Our target was a histidine phosphatase family protein from Gammaproteobacteria, with this sequence: MIYLIRHASPKVDYSRCGAALAKVRLDEYNHTALIEEDEISGFLNRAPLSQPLLSAEATILSSPVNRAYATACRLFDAQRVQRDSRLHEYDLRLSAIPWVTMGLRQWFALHRVAWLLGISLGAASRKDEYRRAAAVADELYAASTEAGKTVVVVSHGMFLRSVRQRLQKQGMQAHTVYRSGCFTVETLTP

We started from a minibinder of 64 residues: MHIKEGSPEFDDKMKRASKGFDKLKEEYGPDNIEDAELEDKFIERVENFLDEQGVEAIDYSKDL

Folding the sequences together gives this model.
């Protein structure tokens, strides 16, 4: 069994902003360890949902990025968490669109879509990012199906989407166990 | 393909994406969906559209 866990929402200002402020807030988003812990507490307080994860004898992998590592350490004893640099998020670059204000998540969503459509703004290519995700997914698949191990991955929205898609192409079934804000718990089973 | 920041083509694509995001928020109703979930649903909508047009989600197994 594989658990894919997206980090809880970082504590940053999500209100409407122009491009310059959006870039500043993206930098804060990328570096902060401060997360909305009530998103995680909501899951933990629902024992039928959380107990299978918490009681599992599992390998626990986390992105080294602060928001993901903070989430992993909120779920598990820090000594159990192994940081894996391959689990970092897809690079996100924002453009300087003059005279436009929008919410910070809309800034992110538009530029993720631009990236999907081939407008990278100097970010890493889709091929390189997808290759990284495929390599991780194939290792998770082997650990789960060949060794019968449970593996937990705490990482990021875009990266985990690609990992899930790869695992689904290999015949695994995805199920969303829980969602609150950014925090998402998903299982992959044969 | 390089679409440069500030080009008319880039501006047009960003305007279209922005309208698509606003339309999706209206479809749900602003009070019926959290912003974090709306972000995910918008990305999913675009991925599904690309699949429908036969624009491949890049099959990264072919790149290895």
């Amino acid at each position: 069994m594989i658990y894919l866990i997206r980090h809880a929402s970082p504590k940053v200002d999500y209100s409407r902003c122009g491009a310059a402020l959006a870039k500043v807030r993206l930098d804060e988003y990328n570096h902060t360890a401060l997360i909305e812990e009530d998103e995680i507490s909501g899951f933990l307080n629902r024992a039928p949902l959380s107990q299978p994860l918490l009681s599992a004898e599992a390998t626990i992998l986390s992105s080294p990025v602060n928001r993901a590592y903070a989430t992993a350490c909120r779920l598990f004893d820090a000594q159990r968490v192994q940081r894996d640099s391959r689990l970092h998020e897809y690079d996100l670059r924002l453009s300087a669109i003059p005279w436009v204000t929008m919410g910070l998540r809309q800034w992110f969503a538009l530029h993720r879509v631009a990236w999907l459509l081939g407008i990278s703004l100097g970010a890493a290519s889709r091929k390189d990012e997808y290759r990284r995700a495929a390599a991780v997914a194939d290792e998770l698949y082997a650990a789960s199906t060949e060794a019968g191990k449970t593996v937990v991955v705490v990482s990021h929205g875009m990266f985990l989407r690609s990992v899930r898609q790869r695992l689904q192409k290999q015949g695994m079934q995805a199920h969303t166990v829980y969602r609150s804000g950014c925090f998402t718990v998903e299982t992959l089973t044969p | 393909m390089h679409i440069k920041e500030g080009s008319p083509e880039f501006d047009d694509k960003m305007k279209r994406a922005s309208k698509g995001f606003d339309k999706l928020k209206e479809e749900y109703g602003p009070d019926n969906i959290e912003d974090a979930e709306l972000e995910d649903k918008f990305i999913e909508r675009v991925e599904n559209f690309l699949d429908e047009q036969g624009v491949e989600a890049i099959d990264y197994s072919k790149d290895l």

Let's begin with the site. The binder's first two helices lay against a largely hydrophobic stretch of the target that included Ala109, Leu110, Val113, Leu116 and Leu117. The first helix also reached the target's loop around Ile97, while acidic side chains on the second met the target's Arg6, Arg105 and Arg161. A third helix and a short tail completed the binder. However plausible they sound, the structures and binding effects here were all computed, and none was measured.

## Mutant 1: Asp22

The first change put leucine in place of Asp22, a residue on the binder's first helix that hydrogen-bonded to the target's Gln106. Predicted binding with leucine held about level, so the starting design remained the parent sequence. Leucine only grazed Gln106, which suggested that the hydrogen bond had been worth little.

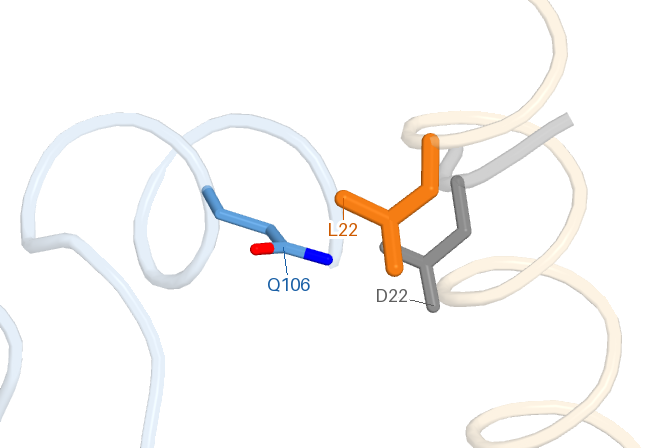
Leucine (orange) in place of Asp22 (gray), with the target's Gln106 in blue. Here and below, any dashes link polar atoms that lie close in one sampled model; some don't hold up in repeat predictions, and the text doesn't count them.

## Mutant 2: Asp22 and Tyr60

Next came glutamine in place of Asp22, the partner of the target's Gln106, and glutamate in place of Tyr60, which rested on the target's Tyr130, Ala134 and Arg166. This mutant was expected to keep roughly the affinity of the parent sequence. Gln22 found no lasting contact, and Glu60 merely brushed the target's Gly118 and Ser120. Both original side chains seemed dispensable, but neither change was kept.

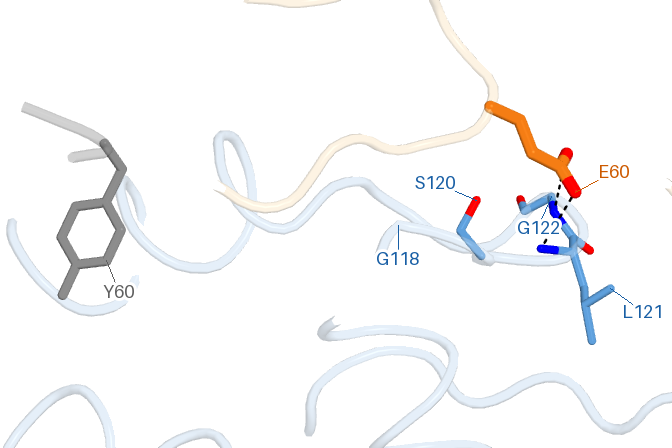
Glutamate in place of Tyr60 near the target's Gly118 and Ser120, with the old binder laid onto the new pose.

## Mutant 3: Glu5 and Glu34

Now to the binder's loops, with arginine in place of Glu5 and leucine in place of Glu34. The glutamates had hydrogen-bonded to the target's backbone at Ala96 and Gly181, respectively. The model suggested that these changes left affinity far lower than before, and it could not place the binder reliably. Losing the backbone bonds may have loosened both loops, though I can't separate the two effects.

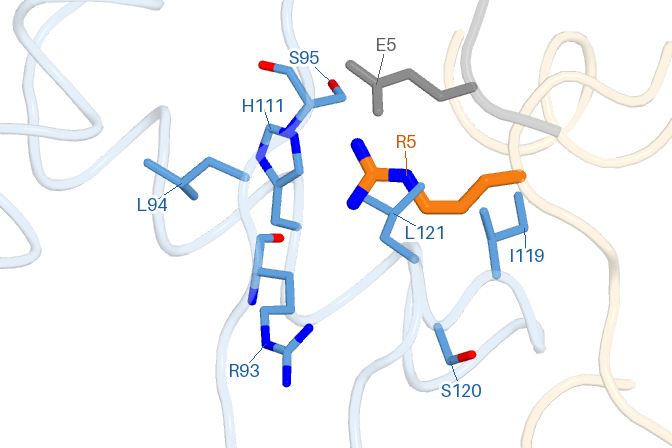
Arginine in place of Glu5 near the target's Arg93, Ser95 and Leu121, with the mutant laid onto the earlier pose.

## Mutant 4: Lys13 and Phe21

This mutant had leucine in place of Lys13 and tyrosine in place of Phe21, both on the first helix. The lysine had touched the target's Ile119, and the phenylalanine its Gln106 and Ala109. Computed affinity went up sharply, and this became the parent sequence.

Leu13 now met the target's Leu117, while Tyr21 kept the old ring's partners. Leucine plausibly suited that hydrophobic surface better than a charged side chain, and the tyrosine hydroxyl may have suited the polar edge. Either change, or both, could have supplied the gain.

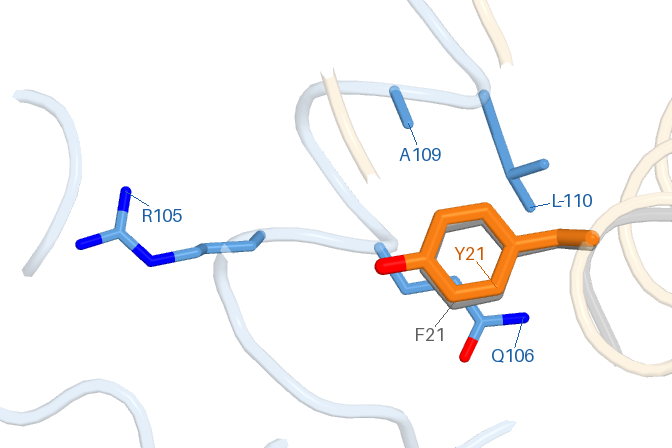
Tyrosine in place of Phe21, beside the target's Gln106 and Ala109.

## Mutant 5: Glu47

On the second helix, we had glutamine in place of Glu47, which by now touched the target's Leu116 and hydrogen-bonded to its Tyr130 and Gln165. So, mutant versus parent sequence: they were predicted to bind about the same, and the parent stayed. Of those contacts, glutamine retained only the bond to Tyr130, so a negative charge here appeared optional.

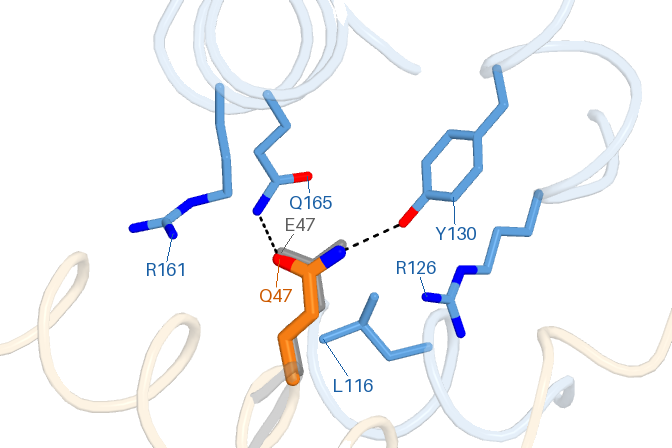
Glutamine in place of Glu47, with the target's Leu116, Tyr130 and Gln165.

## Mutant 6: Glu39

What about phenylalanine in place of Glu39? The glutamate had formed a salt bridge with the target's Arg105 and touched its Ala109. Modelled binding held, and the change was not kept. The ring settled against the target's Phe108, Ala109 and Arg112, perhaps repaying the lost salt bridge with nonpolar contact.

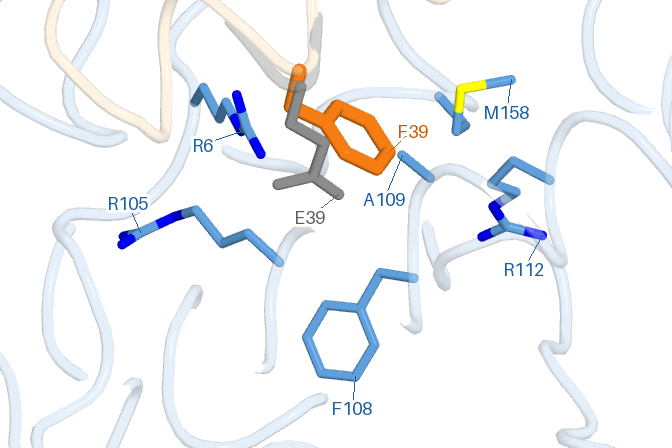
Phenylalanine in place of Glu39, among the target's Arg105, Phe108, Ala109 and Arg112.

## Mutant 7: Tyr21 and Phe42

Here phenylalanine returned in place of Tyr21, along with valine in place of Phe42. Tyr21 had lain against the target's Gln106 and Ala109, and Phe42 against its Leu110 and Val113. The mutant was predicted to lose a great deal of affinity, and no dependable pose emerged. The small valine may have left a hollow in the interface, but the missing hydroxyl at position 21 could also have mattered.

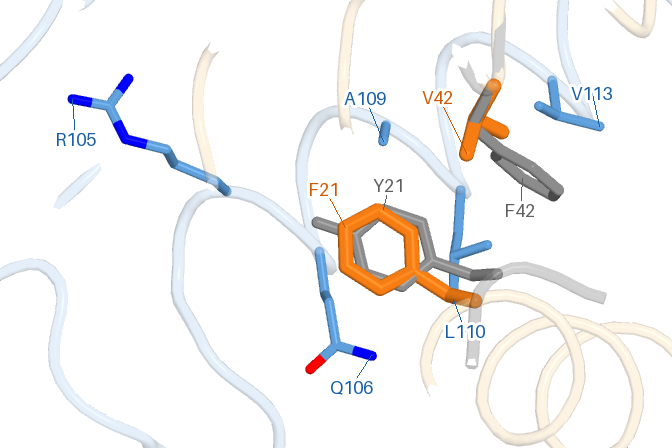
Phenylalanine in place of Tyr21 and valine in place of Phe42, with the target's Gln106, Ala109, Leu110 and Val113.

## Mutant 8: Asp22 and Ile58

Threonine in place of Asp22 came with leucine in place of Ile58. In the parent sequence, these residues only skimmed the target's Gln106 and Gly118, respectively. The model left affinity about where it was, and the parent stood. Thr22 had no steady partner and Leu58 just reached the target's Arg126, so there was probably little to gain or lose.

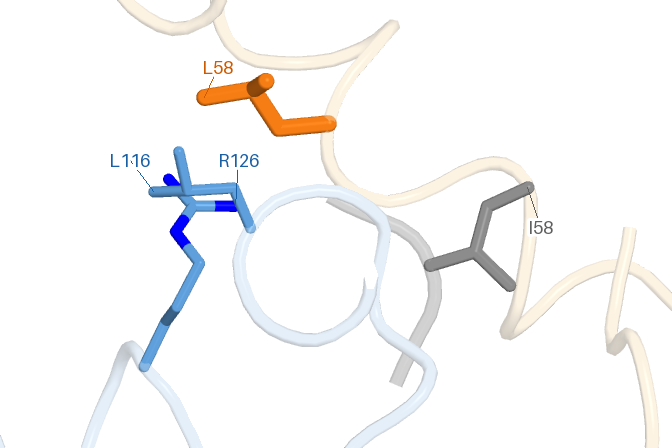
Leucine in place of Ile58 near the target's Leu116 and Arg126, with the old binder laid onto the new pose.

## Mutant 9: Met14 and Leu64

Then came arginine in place of Met14 and phenylalanine in place of Leu64. The methionine had nestled among the target's Ile97, Leu110 and His111, while the terminal leucine had no stable contact. Computed affinity went down steeply. Arg14 kept only Ile97, and Phe64 remained unengaged. I suspect the cost lay in bringing a charge into a mostly hydrophobic pocket, although the changes were not tested separately.

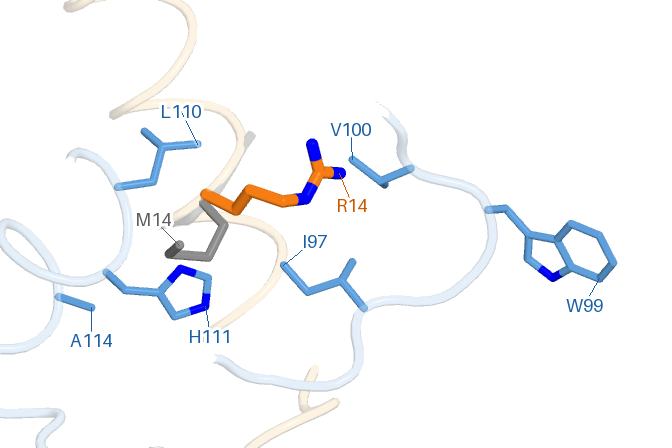
Arginine in place of Met14, with the target's Ile97, Leu110 and His111.

## Mutant 10: Asp11 and Ile43

This mutant carried leucine in place of Asp11, which grazed the target's Trp99, and tryptophan in place of Ile43, which sat against its Ala109, Arg112 and Met158. Set against the parent sequence, it was predicted to bind more weakly.

Leu11 made only glancing contact, but Trp43 reached widely, including to the target's Tyr90, Trp115 and Leu116. Meanwhile, the binder's Ala36 and Glu37 lost touch with the target's Gly181 and Arg179. The bulky ring may have won its contacts by shifting the second helix.

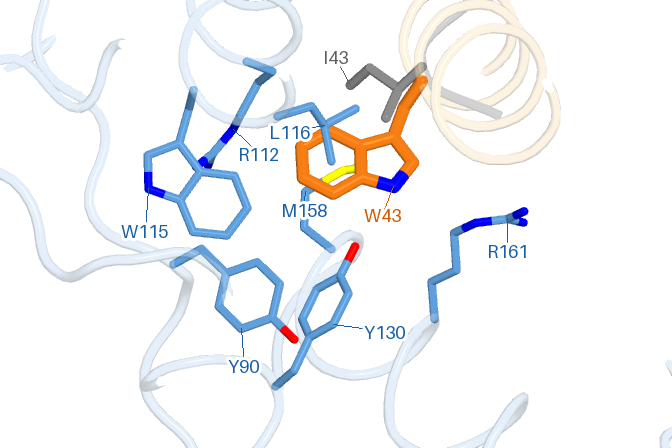
Tryptophan in place of Ile43, among the target's Tyr90, Arg112, Trp115 and Met158.

## Mutant 11: Ala57

On the third helix, we had tryptophan in place of Ala57, which scarcely reached the target's Arg126. Predicted binding held steady, and alanine stayed. The ring lay against the target's Leu116, Arg126 and Lys127, and the contacts did not explain why that brought no benefit.

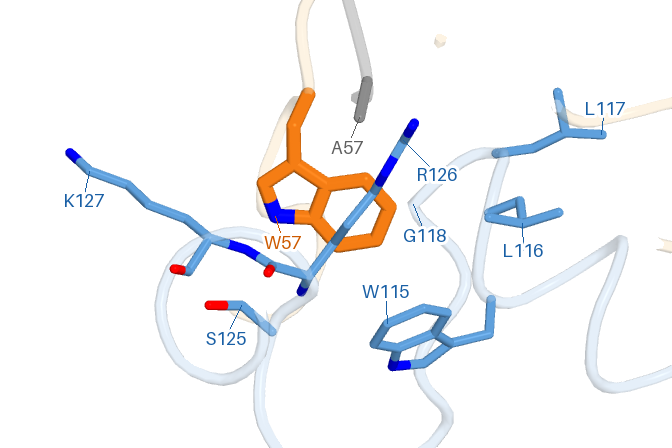
Tryptophan in place of Ala57, beside the target's Leu116, Arg126 and Lys127.

## Mutant 12: Phe10

Back on the first helix, tyrosine went in place of Phe10, whose ring touched the target's Ser95, Ile97 and Ile119. This mutant was expected to retain about the same affinity, and it was not carried forward. Tyrosine added a hydrogen bond to Ser95 but gave up Ile97, which looked like an even trade.

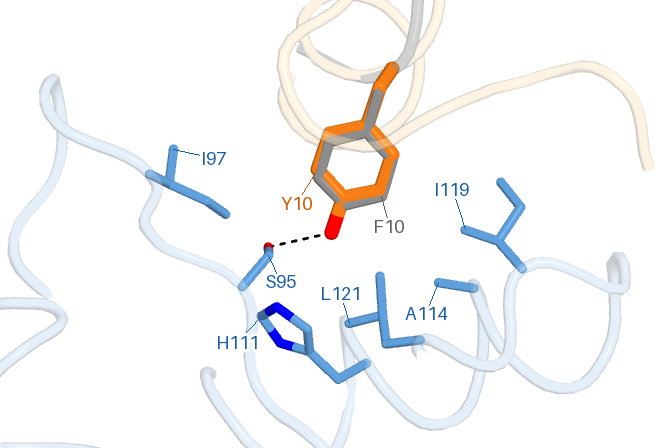
Tyrosine in place of Phe10, with the target's Ser95, Ile97 and Ile119.

## Mutant 13: Ala36 and Leu64

Next were leucine in place of Ala36 and isoleucine in place of Leu64. Ala36 had touched the target's Arg105, Gly181 and Cys182 and bonded through its backbone to Arg179, while Leu64 had no regular partner. The model suggested that affinity stayed about level, so the parent sequence stayed too.

Leu36 kept the packing without the backbone bond, the binder's Glu34 lost its own bond, and Ile64 remained free. Fresh contact between the binder's Asp35 and the target's Arg105 may have helped offset the losses.

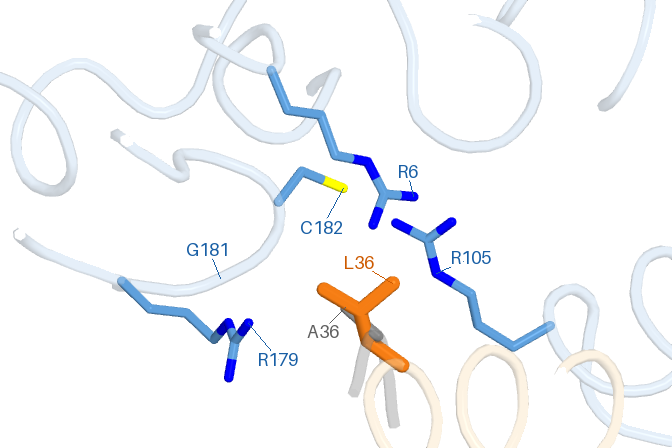
Leucine in place of Ala36, near the target's Arg105, Arg179, Gly181 and Cys182.

## Mutant 14: Met14 and Asp40

Consider aspartate in place of Met14 together with asparagine in place of Asp40. Met14 had occupied the pocket at the target's Ile97, Leu110 and His111, and Asp40 had formed salt bridges with its Arg6 and Arg179. Computed affinity fell a long way, and the binder's position became uncertain. Burying a short acid and removing the salt bridges could each have been costly.

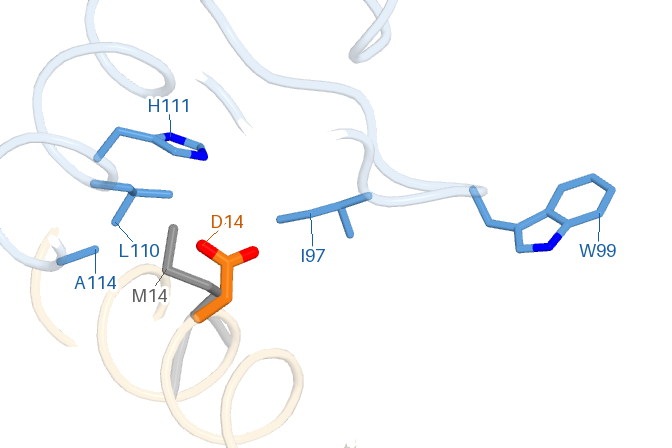
Aspartate in place of Met14, with the target's Ile97, Leu110 and His111.

## Mutant 15: Met14

This time there was a single change, tyrosine in place of Met14, facing the same Ile97, Leu110 and His111 of the target. So, how did it compare with the parent sequence? It was predicted to bind far more weakly.

Yet tyrosine kept all those partners and added a hydrogen bond to His111, although the binder's Lys15 lost the target's Trp99. The contacts hardly explained so large a drop. My inference is that the pocket suited a flexible, nonpolar chain better than a rigid ring or a charge.

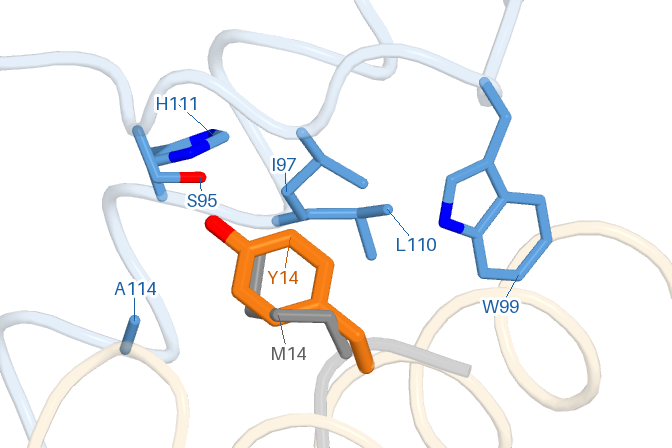
Tyrosine in place of Met14, among the target's Ile97, Trp99, Leu110 and His111.

## Mutant 16: Ala17 and Tyr21

Phenylalanine in place of Ala17 was paired with serine in place of Tyr21. The alanine had lightly touched the target's Leu110, and the tyrosine had covered its Gln106 and Ala109. Predicted binding worsened greatly, with no trustworthy pose to inspect. Crowding at position 17, loss of the ring at 21, or both might have been responsible.

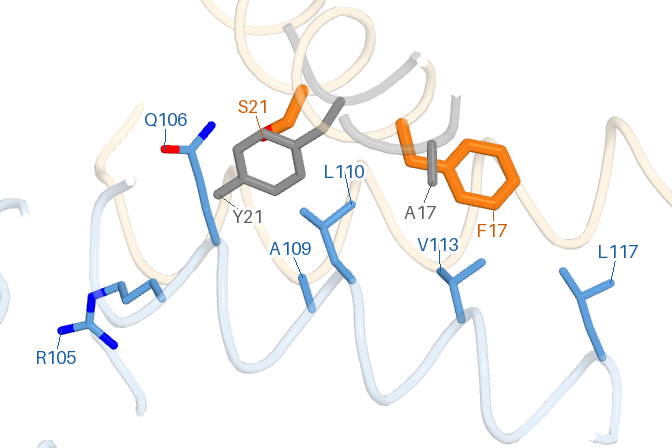
Phenylalanine in place of Ala17 and serine in place of Tyr21, with the target's Gln106, Ala109 and Leu110.

## Mutant 17: Leu50

Now take isoleucine in place of Leu50, a second-helix residue that leaned on the target's Leu116 and Leu117. This mutant was predicted to gain affinity, and it became the parent sequence. Ile50 kept Leu116, while the binder's Val55 and Ile58 closed onto Leu117. Moving the side chain's branch nearer the backbone may have made room for the third helix.

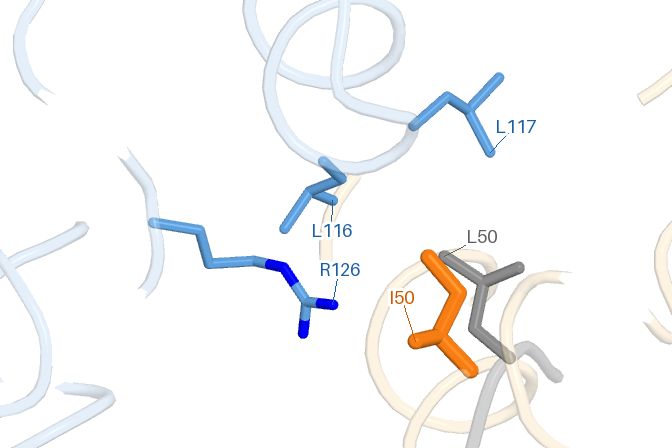
Isoleucine in place of Leu50, beside the target's Leu116 and Leu117.

## Mutant 18: Ile58 and Asp59

On that background came valine in place of Ile58, which touched the target's Leu117, and isoleucine in place of Asp59, which had no persistent contact. The model suggested that affinity was higher than before, and both changes were kept. Val58 and Ile59 each met Leu117. More hydrophobic cover there was a plausible reason, though neither change was tested alone.

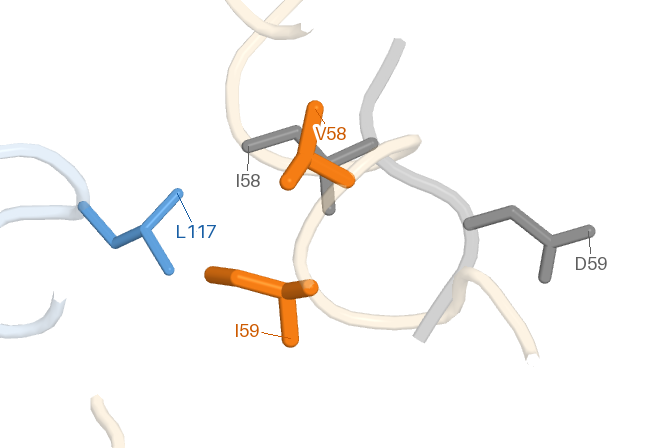
Valine in place of Ile58 and isoleucine in place of Asp59, with the target's Leu117.

## What the predictions favored

The best design overall carried Leu13, Tyr21, Ile50, Val58 and Ile59, and was predicted to bind far better than the start. Here is its sequence: MHIKEGSPEFDDLMKRASKGYDKLKEEYGPDNIEDAELEDKFIERVENFIDEQGVEAVIYSKDL

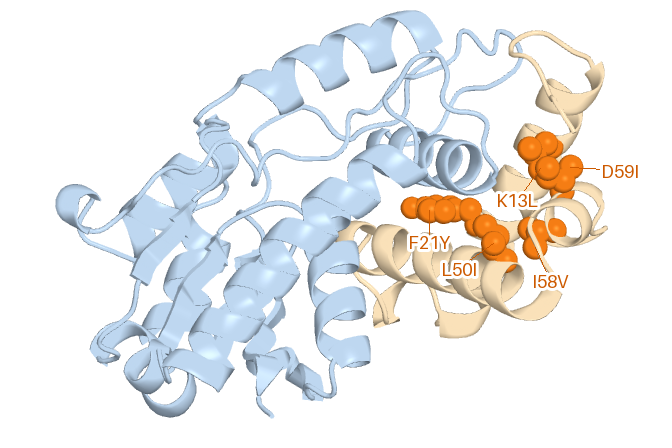
The whole final complex, with the target pale blue, the binder pale orange and the side chains that differ from the start as orange spheres.

So what did this target want? The predictions favored closely fitted hydrophobic cover from its Ala109 to its Leu117. In the best design, the binder's Leu13, Ile50, Val55, Val58 and Ile59 all gathered around that Leu117. The clearest single preference was for flexible, nonpolar methionine at binder position 14. Paired changes also pointed, less firmly, to aromatic rings at 21 and 42, a small residue at 17 and a medium-sized hydrophobic one at 43.

Around that core, the predictions favored keeping the binder's Glu5 and Glu34 against the target's backbone, and Asp40 against the target's Arg6 and Arg179, again on paired evidence. Binder positions 10, 22, 36, 39, 47, 57 and 60 tolerated the changes tried without benefiting. The things to avoid, by these predictions, were a ring or a charge at 14, added bulk at 17 or 43, and small replacements for the rings at 21 and 42.